# A minibinder against a periplasmic heavy metal sensor

The starting design was a 73-residue minibinder that laid three helices and their neighbouring loops against a periplasmic heavy metal sensor from an Acidobacteriota bacterium. All structures and outcomes here were computed, and none was measured in an experiment.

Target: MIAPVAFLTLMLGVAPTLRAQPRTGPPDAPGPRAKREGAVTPAEIQRLFDAYVVMQSQEAVGVGEEQYPRFLTRLRALQDARRRGQVERTRILLELRRLTRDQETPLDEAAIRAQLKALDEAEARAANEIKLARDGLDQVMDPRQQARFRLFEEQMERRKVELLMRARQSTLRQRDRF

Starting binder: MEDRSIELLLKYAEEGDFPKFLKELKKFLMEEFPEVFPNLEPVREFIKELFKDYPPNAEDLIDEEIDEWEEEE

Folding the sequences together gives this model.
Amino acid sequence: MIAPVAFLTLMLGVAPTLRAQPRTGPPDAPGPRAKREGAVTPAEIQRLFDAYVVMQSQEAVGVGEEQYPRFLTRLRALQDARRRGQVERTRILLELRRLTRDQETPLDEAAIRAQLKALDEAEARAANEIKLARDGLDQVMDPRQQARFRLFEEQMERRKVELLMRARQSTLRQRDRF
Amino acid sequence: MEDRSIELLLKYAEEGDFPKFLKELKKFLMEEFPEVFPNLEPVREFIKELFKDYPPNAEDLIDEEIDEWEEEE
């Protein structure tokens, strides 16, 4: 999975001091209700990259105009299957973090075991849903287009990594200028 | 509010409307990451990197759109 949290953290390494300043959350709000105005979540970053993939996909794969609606429907289904799997996995990992973060007595081992089992089951479901969606996408492409799509996906993942690294370096340089 | 920007980006991507996609992407970048994108120059560079492979000739289209935004501003 893309590390949107890591990307967001790197980008926001500057933001915790600047991005939230114009709208310091009201002091009377209980807890850290200070929703960072304009803060981008990991899910939003993933959906942004999904849109970026869609924008380039027709040219990259060589999909004809009459073929494109079916291709797009199946590509979106694949993206949705991946996103659903990641959301479910993240939810379970956050619960595991909560169950293990607090060094309080007592460690709830039964809850941890239940969440570990839920994680294994969620990963199996996600793998199956993703495989079905990929098979469905392959059904609307000829073998050359299928190969181009695999190569396109690899290029997009490399592009994401390169952009995250550049954004990290740009953020650090802006901070150093102080 | 960030959900609305992402929804529009997806809509324009599905429609193949590159100019509208670029304009909404610029808005998103400058609003959400203002320290990284304080003006159109780093936006131009970033968008060119995003689209260096596809579509073909994207760099020229990107320059045309951003130049129009500067003239319209």

The binder's Phe18, Phe21, Phe28 and Phe51 covered a largely nonpolar stretch of target helix, including Leu48, Ala51, Tyr52 and Met55. Around them, binder carboxylates paired with the target's Arg47, Arg76 and Arg159. Each trial mutated the parent sequence, meaning the best design so far, and was compared with it.

## Trial 1: tyrosine in place of Ala13, arginine in place of Glu35, aspartate in place of Glu49

This variant was predicted to bind worse, and no reliable pose emerged. In the binder's first helix, Ala13 had fitted against target Ala51, Val54 and Met55, where tyrosine may have been too bulky. Glu35 had only grazed the target, while shortening Glu49 could have strained its salt bridge to target Arg159.

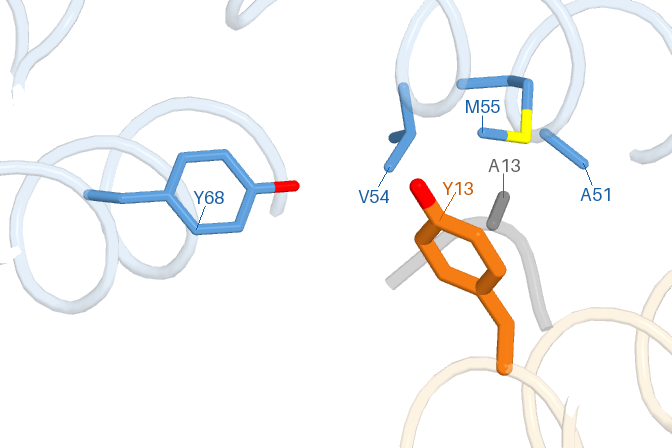
Tyrosine in place of Ala13, overlaid on the parent's pose near target Ala51, Val54 and Met55, with the old side chain gray, the new one orange and target residues blue. Dashes in these pictures mark polar contacts in a single prediction; the text follows the consensus of the predictions, so the two can differ.

## Trial 2: isoleucine in place of Leu9, asparagine in place of Phe21, isoleucine in place of Glu32

Computed binding went down, leaving the placement uncertain. Phe21, in the second helix, had covered target Ala51 and Met55, a surface ill suited to small, polar asparagine. Leu9 had brushed target Leu48 and Ala51, and Glu32 had rested on target Val40, so these mutations may also have contributed.

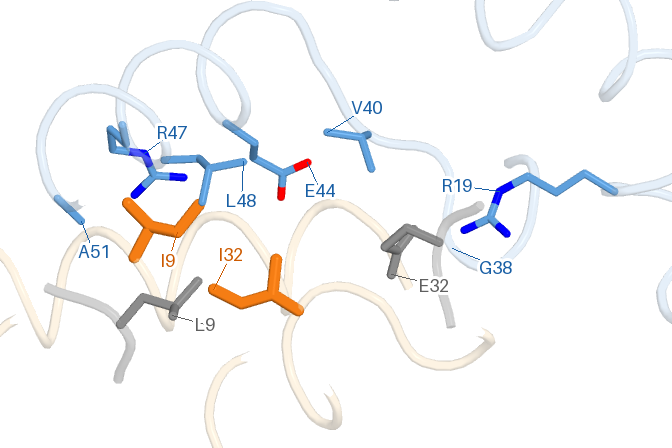
Isoleucine in place of Glu32 and of Leu9, overlaid on the parent's pose near target Val40, Leu48 and Ala51.

## Trial 3: valine in place of Leu10, serine in place of Phe51, arginine in place of Pro56

The trio underperformed in silico and gave no dependable pose. Phe51, in the third helix, had nestled against target Tyr52, Met55 and Gln56, packing that serine could hardly replace. Also at stake were the contacts of Leu10 with target Ala51 and Arg76, and of Pro56 with target Glu59.

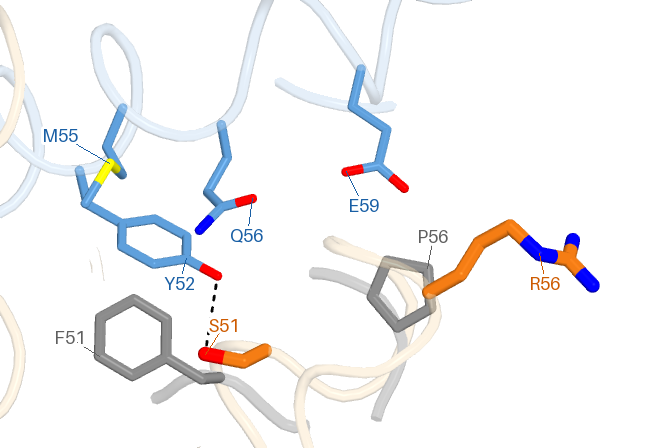
Serine in place of Phe51 and arginine in place of Pro56, beside target Tyr52, Met55, Gln56 and Glu59.

## Trial 4: aspartate in place of Glu35

Predicted binding stayed about the same, and the parent sequence was retained. The loop glutamate had skimmed target Val14, whereas the shorter aspartate made no lasting contact. Binder Val36 also left target Met11, suggesting that neither contact mattered much.

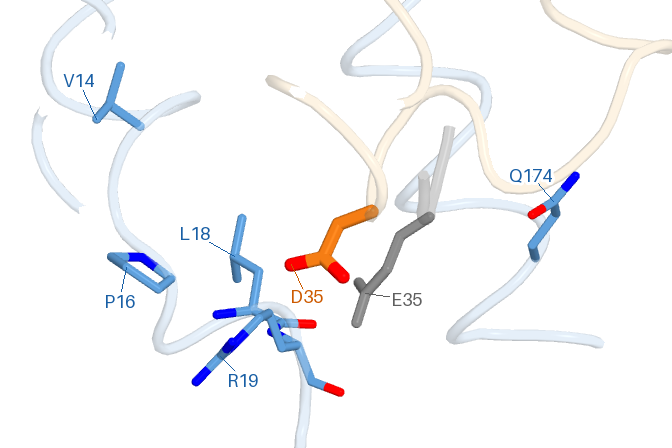
Aspartate in place of Glu35, with target Val14, Arg19 and Gln174.

## Trial 5: glutamine in place of Glu2, isoleucine in place of Leu9, methionine in place of Phe46

These mutations were predicted to destabilize the complex severely, with no trustworthy pose. Glu2 and Leu9 had touched the target only lightly, and Phe46 had no persistent contact, so the interface offered little explanation. The binder's own helical packing may have suffered.

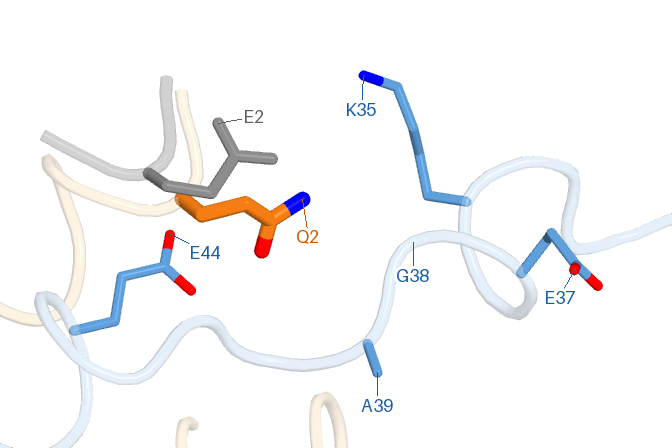
Glutamine in place of Glu2, near target Lys35, Glu37 and Glu44.

## Trial 6: phenylalanine in place of Asp3, tryptophan in place of Glu32, isoleucine in place of Lys52

Computed binding fell, and the arrangement was unresolved. Asp3 and Lys52 had sat near like charges, target Glu44 and Arg159 respectively, but removing Asp3 also sacrificed a salt bridge to target Arg47. Tryptophan may have crowded target Val40, where Glu32 had lain.

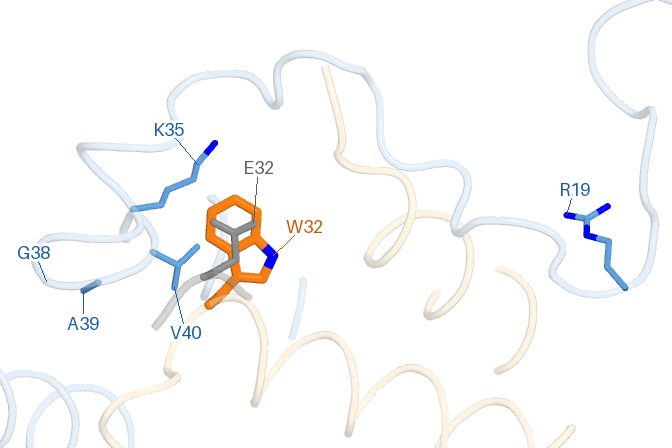
Tryptophan in place of Glu32, near target Arg19, Ala39 and Val40.

## Trial 7: tryptophan in place of Pro34, leucine in place of Pro38, glutamine in place of Glu49

The resulting binder was predicted to bind worse and could not be placed reliably. Neither proline had consistently touched the target, though both may have shaped their loop. Glutamine could still form hydrogen bonds but lacked the charge that had paired Glu49 with target Arg159.

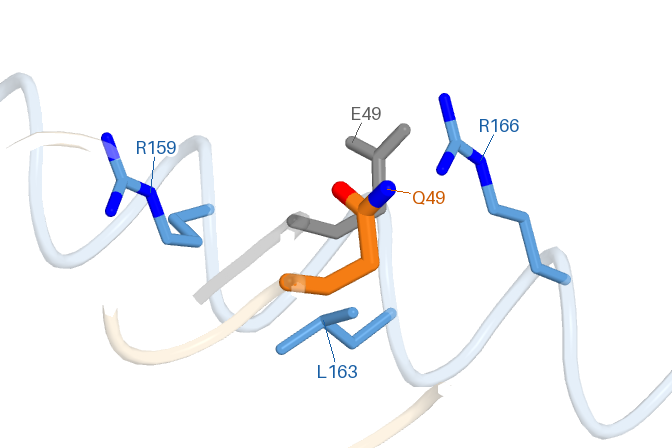
Glutamine in place of Glu49, beside target Arg159, Leu163 and Arg166.

## Trial 8: arginine in place of Phe18, leucine in place of Pro38

Computed binding dropped sharply, without a convincing pose. Phe18 had leaned on target Met55, so arginine plausibly brought charge to a nonpolar contact. Losing the loop's Pro38 could also have been responsible.

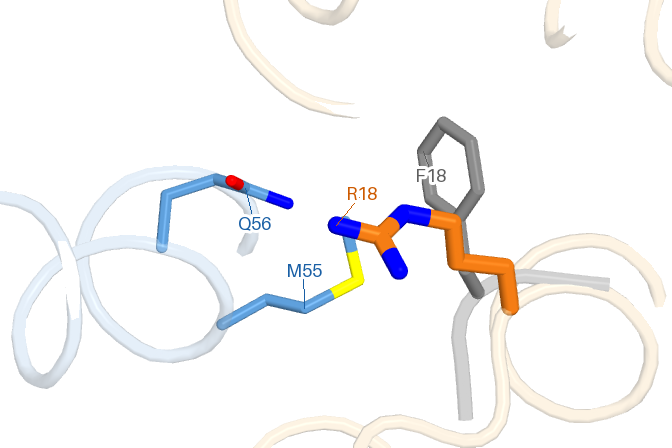
Arginine in place of Phe18, beside target Met55 and Gln56.

## Trial 9: tyrosine in place of Asp3, aspartate in place of Glu32, threonine in place of Val36

This combination underperformed badly in silico, its position left undetermined. Tyrosine could not preserve the salt bridge from Asp3 to target Arg47. Aspartate offered less carbon chain to target Val40, and threonine added a hydroxyl where Val36 had met target Met11.

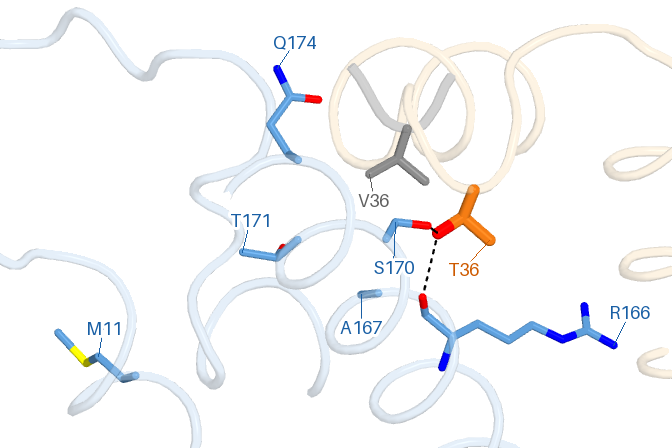
Threonine in place of Val36, with target Met11, Arg166 and Ala167.

## Trial 10: alanine in place of Glu2

This single mutation was predicted to bind better, and the variant became the parent sequence. Both side chains merely brushed target Glu44, and binder Val36 lost its contact with target Met11, so no new contact explained the gain. Alanine may have eased charge repulsion or favored the first helix. Glutamine had also removed this charge in trial 5, but its companion mutations obscured its effect.

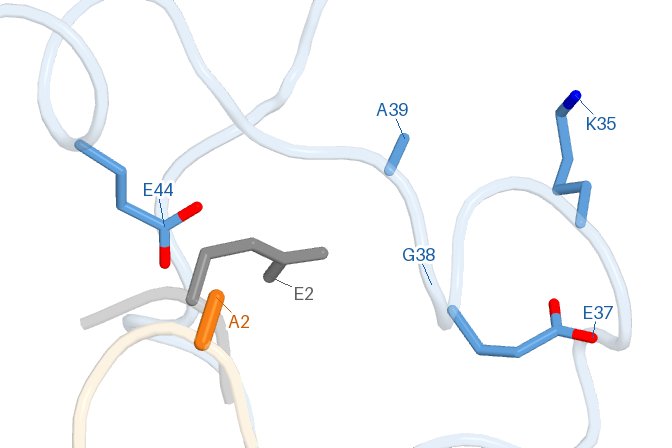
Alanine in place of Glu2, near target Lys35, Glu37 and Glu44.

## Trial 11: methionine in place of Leu29, tyrosine in place of Val36, isoleucine in place of Phe51

The set was predicted to destabilize the complex greatly, and no clear pose remained. Of the three, only Phe51 had steadily engaged the target in this parent. Branched isoleucine, though hydrophobic, perhaps could not match the ring's fit against target Tyr52, Met55 and Gln56.

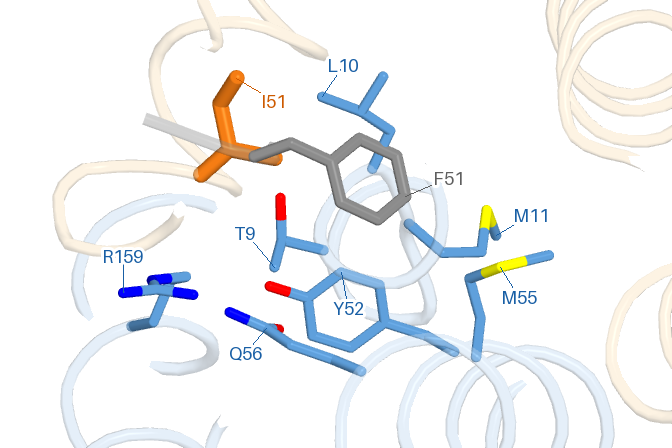
Isoleucine in place of Phe51, beside target Tyr52, Met55 and Gln56.

## Trial 12: glutamate in place of Leu10, aspartate in place of Glu35, lysine in place of Pro55

Computed binding went up, and all three mutations were carried forward. Leu10 had lain against target Ala51 and Arg76, whereas Glu10 formed a salt bridge with target Arg47. Lys55 turned a glancing contact with target Glu59 into another salt bridge. Asp35, which had made little difference alone, now hydrogen-bonded to target Gln174.

The pose shifted too. Binder Phe21 reached target Tyr52 and Phe33 reached target Ile45, while Leu50 and Asp53 lost polar bonds to target Arg159. Better charge pairing was a plausible explanation, but no single mutation could be credited.

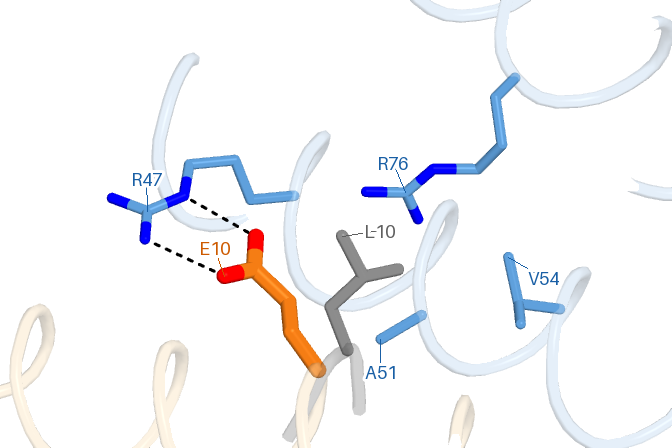
Glutamate in place of Leu10, among target Arg47, Ala51, Val54 and Arg76.

## Trial 13: leucine in place of Ile6, asparagine in place of Asp17

The pair outperformed in silico and entered the parent sequence. Leucine kept the isoleucine's contacts with target Glu44 and Arg47 and added Leu48, perhaps because its branch lay farther from the backbone. Asn17 only skimmed target Met55, as Asp17 had, though without the charge. Either mutation could have helped.

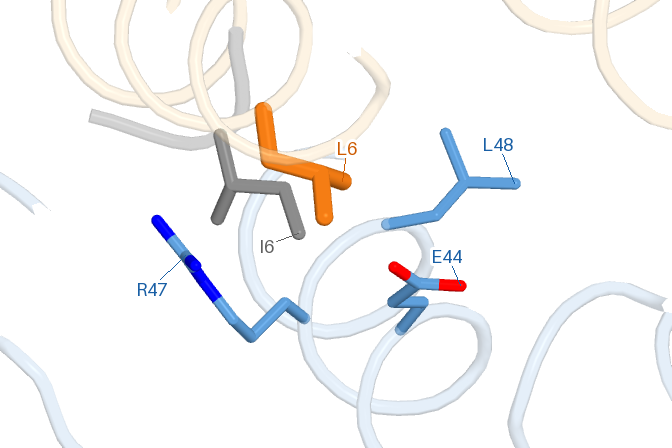
Leucine in place of Ile6, against target Glu44, Arg47 and Leu48.

## Trial 14: tyrosine in place of Glu49

Computed binding was essentially unchanged, so glutamate stayed. Tyrosine gave up the salt bridge to target Arg159 but lay against that residue and Glu162. Binder Glu45 gained a salt bridge to target Arg166, while Phe21 lost target Tyr52. These exchanges apparently balanced, suggesting that the charge at position 49 was replaceable.

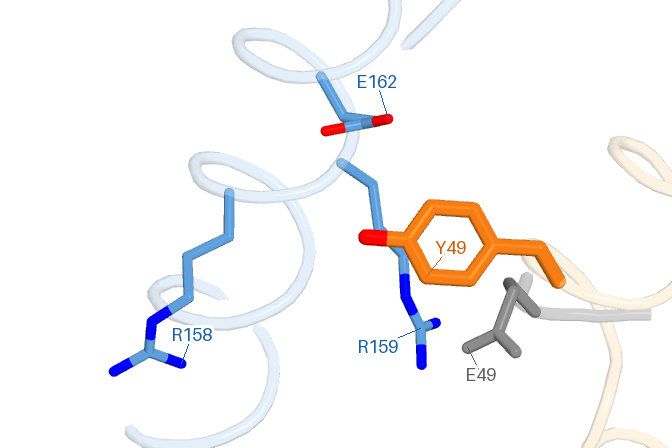
Tyrosine in place of Glu49, beside target Arg158, Arg159 and Glu162.

## Trial 15: aspartate in place of Leu6, isoleucine in place of Ala13, alanine in place of Pro56

This variant was predicted to bind far worse and had no credible pose. Aspartate put a negative charge where Leu6 had met target Glu44, Arg47 and Leu48. Isoleucine may have overfilled the space Ala13 occupied against target Ala51, Val54 and Met55. Pro56 had only grazed target Glu59.

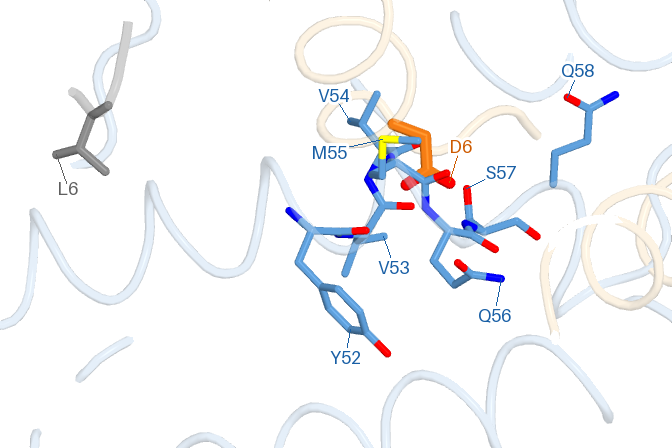
Aspartate in place of Leu6, overlaid on the parent's pose, with target Tyr52, Val54 and Met55 drawn.

## The final design and the target's preferences

The best design came from trial 13 and carried Ala2, Leu6, Glu10, Asn17, Asp35 and Lys55. It was predicted to bind far better than the start, with a confidently modelled interface.

Final binder: MADRSLELLEKYAEEGNFPKFLKELKKFLMEEFPDVFPNLEPVREFIKELFKDYKPNAEDLIDEEIDEWEEEE

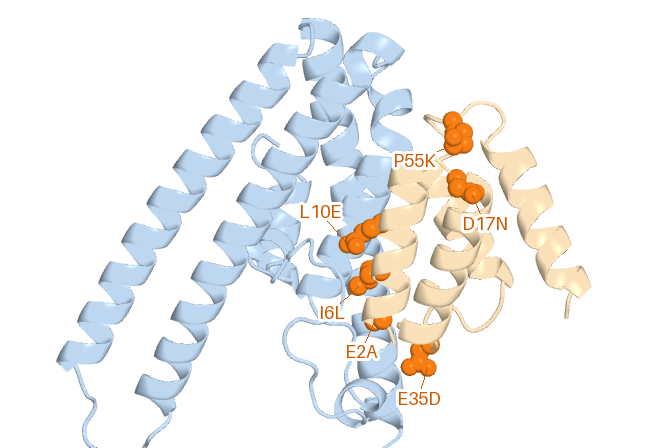
The final complex, with the target pale blue, the binder pale orange and side chains that differ from the start as orange spheres.

The predictions favored a hydrophobic center, with binder Leu6, Phe18, Phe21, Phe28 and Phe51 covering target Leu48, Ala51, Tyr52 and Met55, and small Ala13 fitting closely beside them. Binder Phe33, Phe37 and Phe46 added packing on target Leu163, and Tyr54 met target Phe152 and Gln155.

Around that center, they favored complementary charges: binder Asp3 and Glu10 for target Arg47, Glu14 for Arg76, and Lys55 for Glu59. Target Arg159 accepted either glutamate or tyrosine at binder position 49, and alanine was preferred to glutamate at position 2.

The predictions argued against enlarging Ala13, replacing the central phenylalanines, putting a charge at position 6, giving Asp3 an aromatic replacement, or removing Pro38. Those warnings remained tentative, because each such mutation had been tested only alongside others.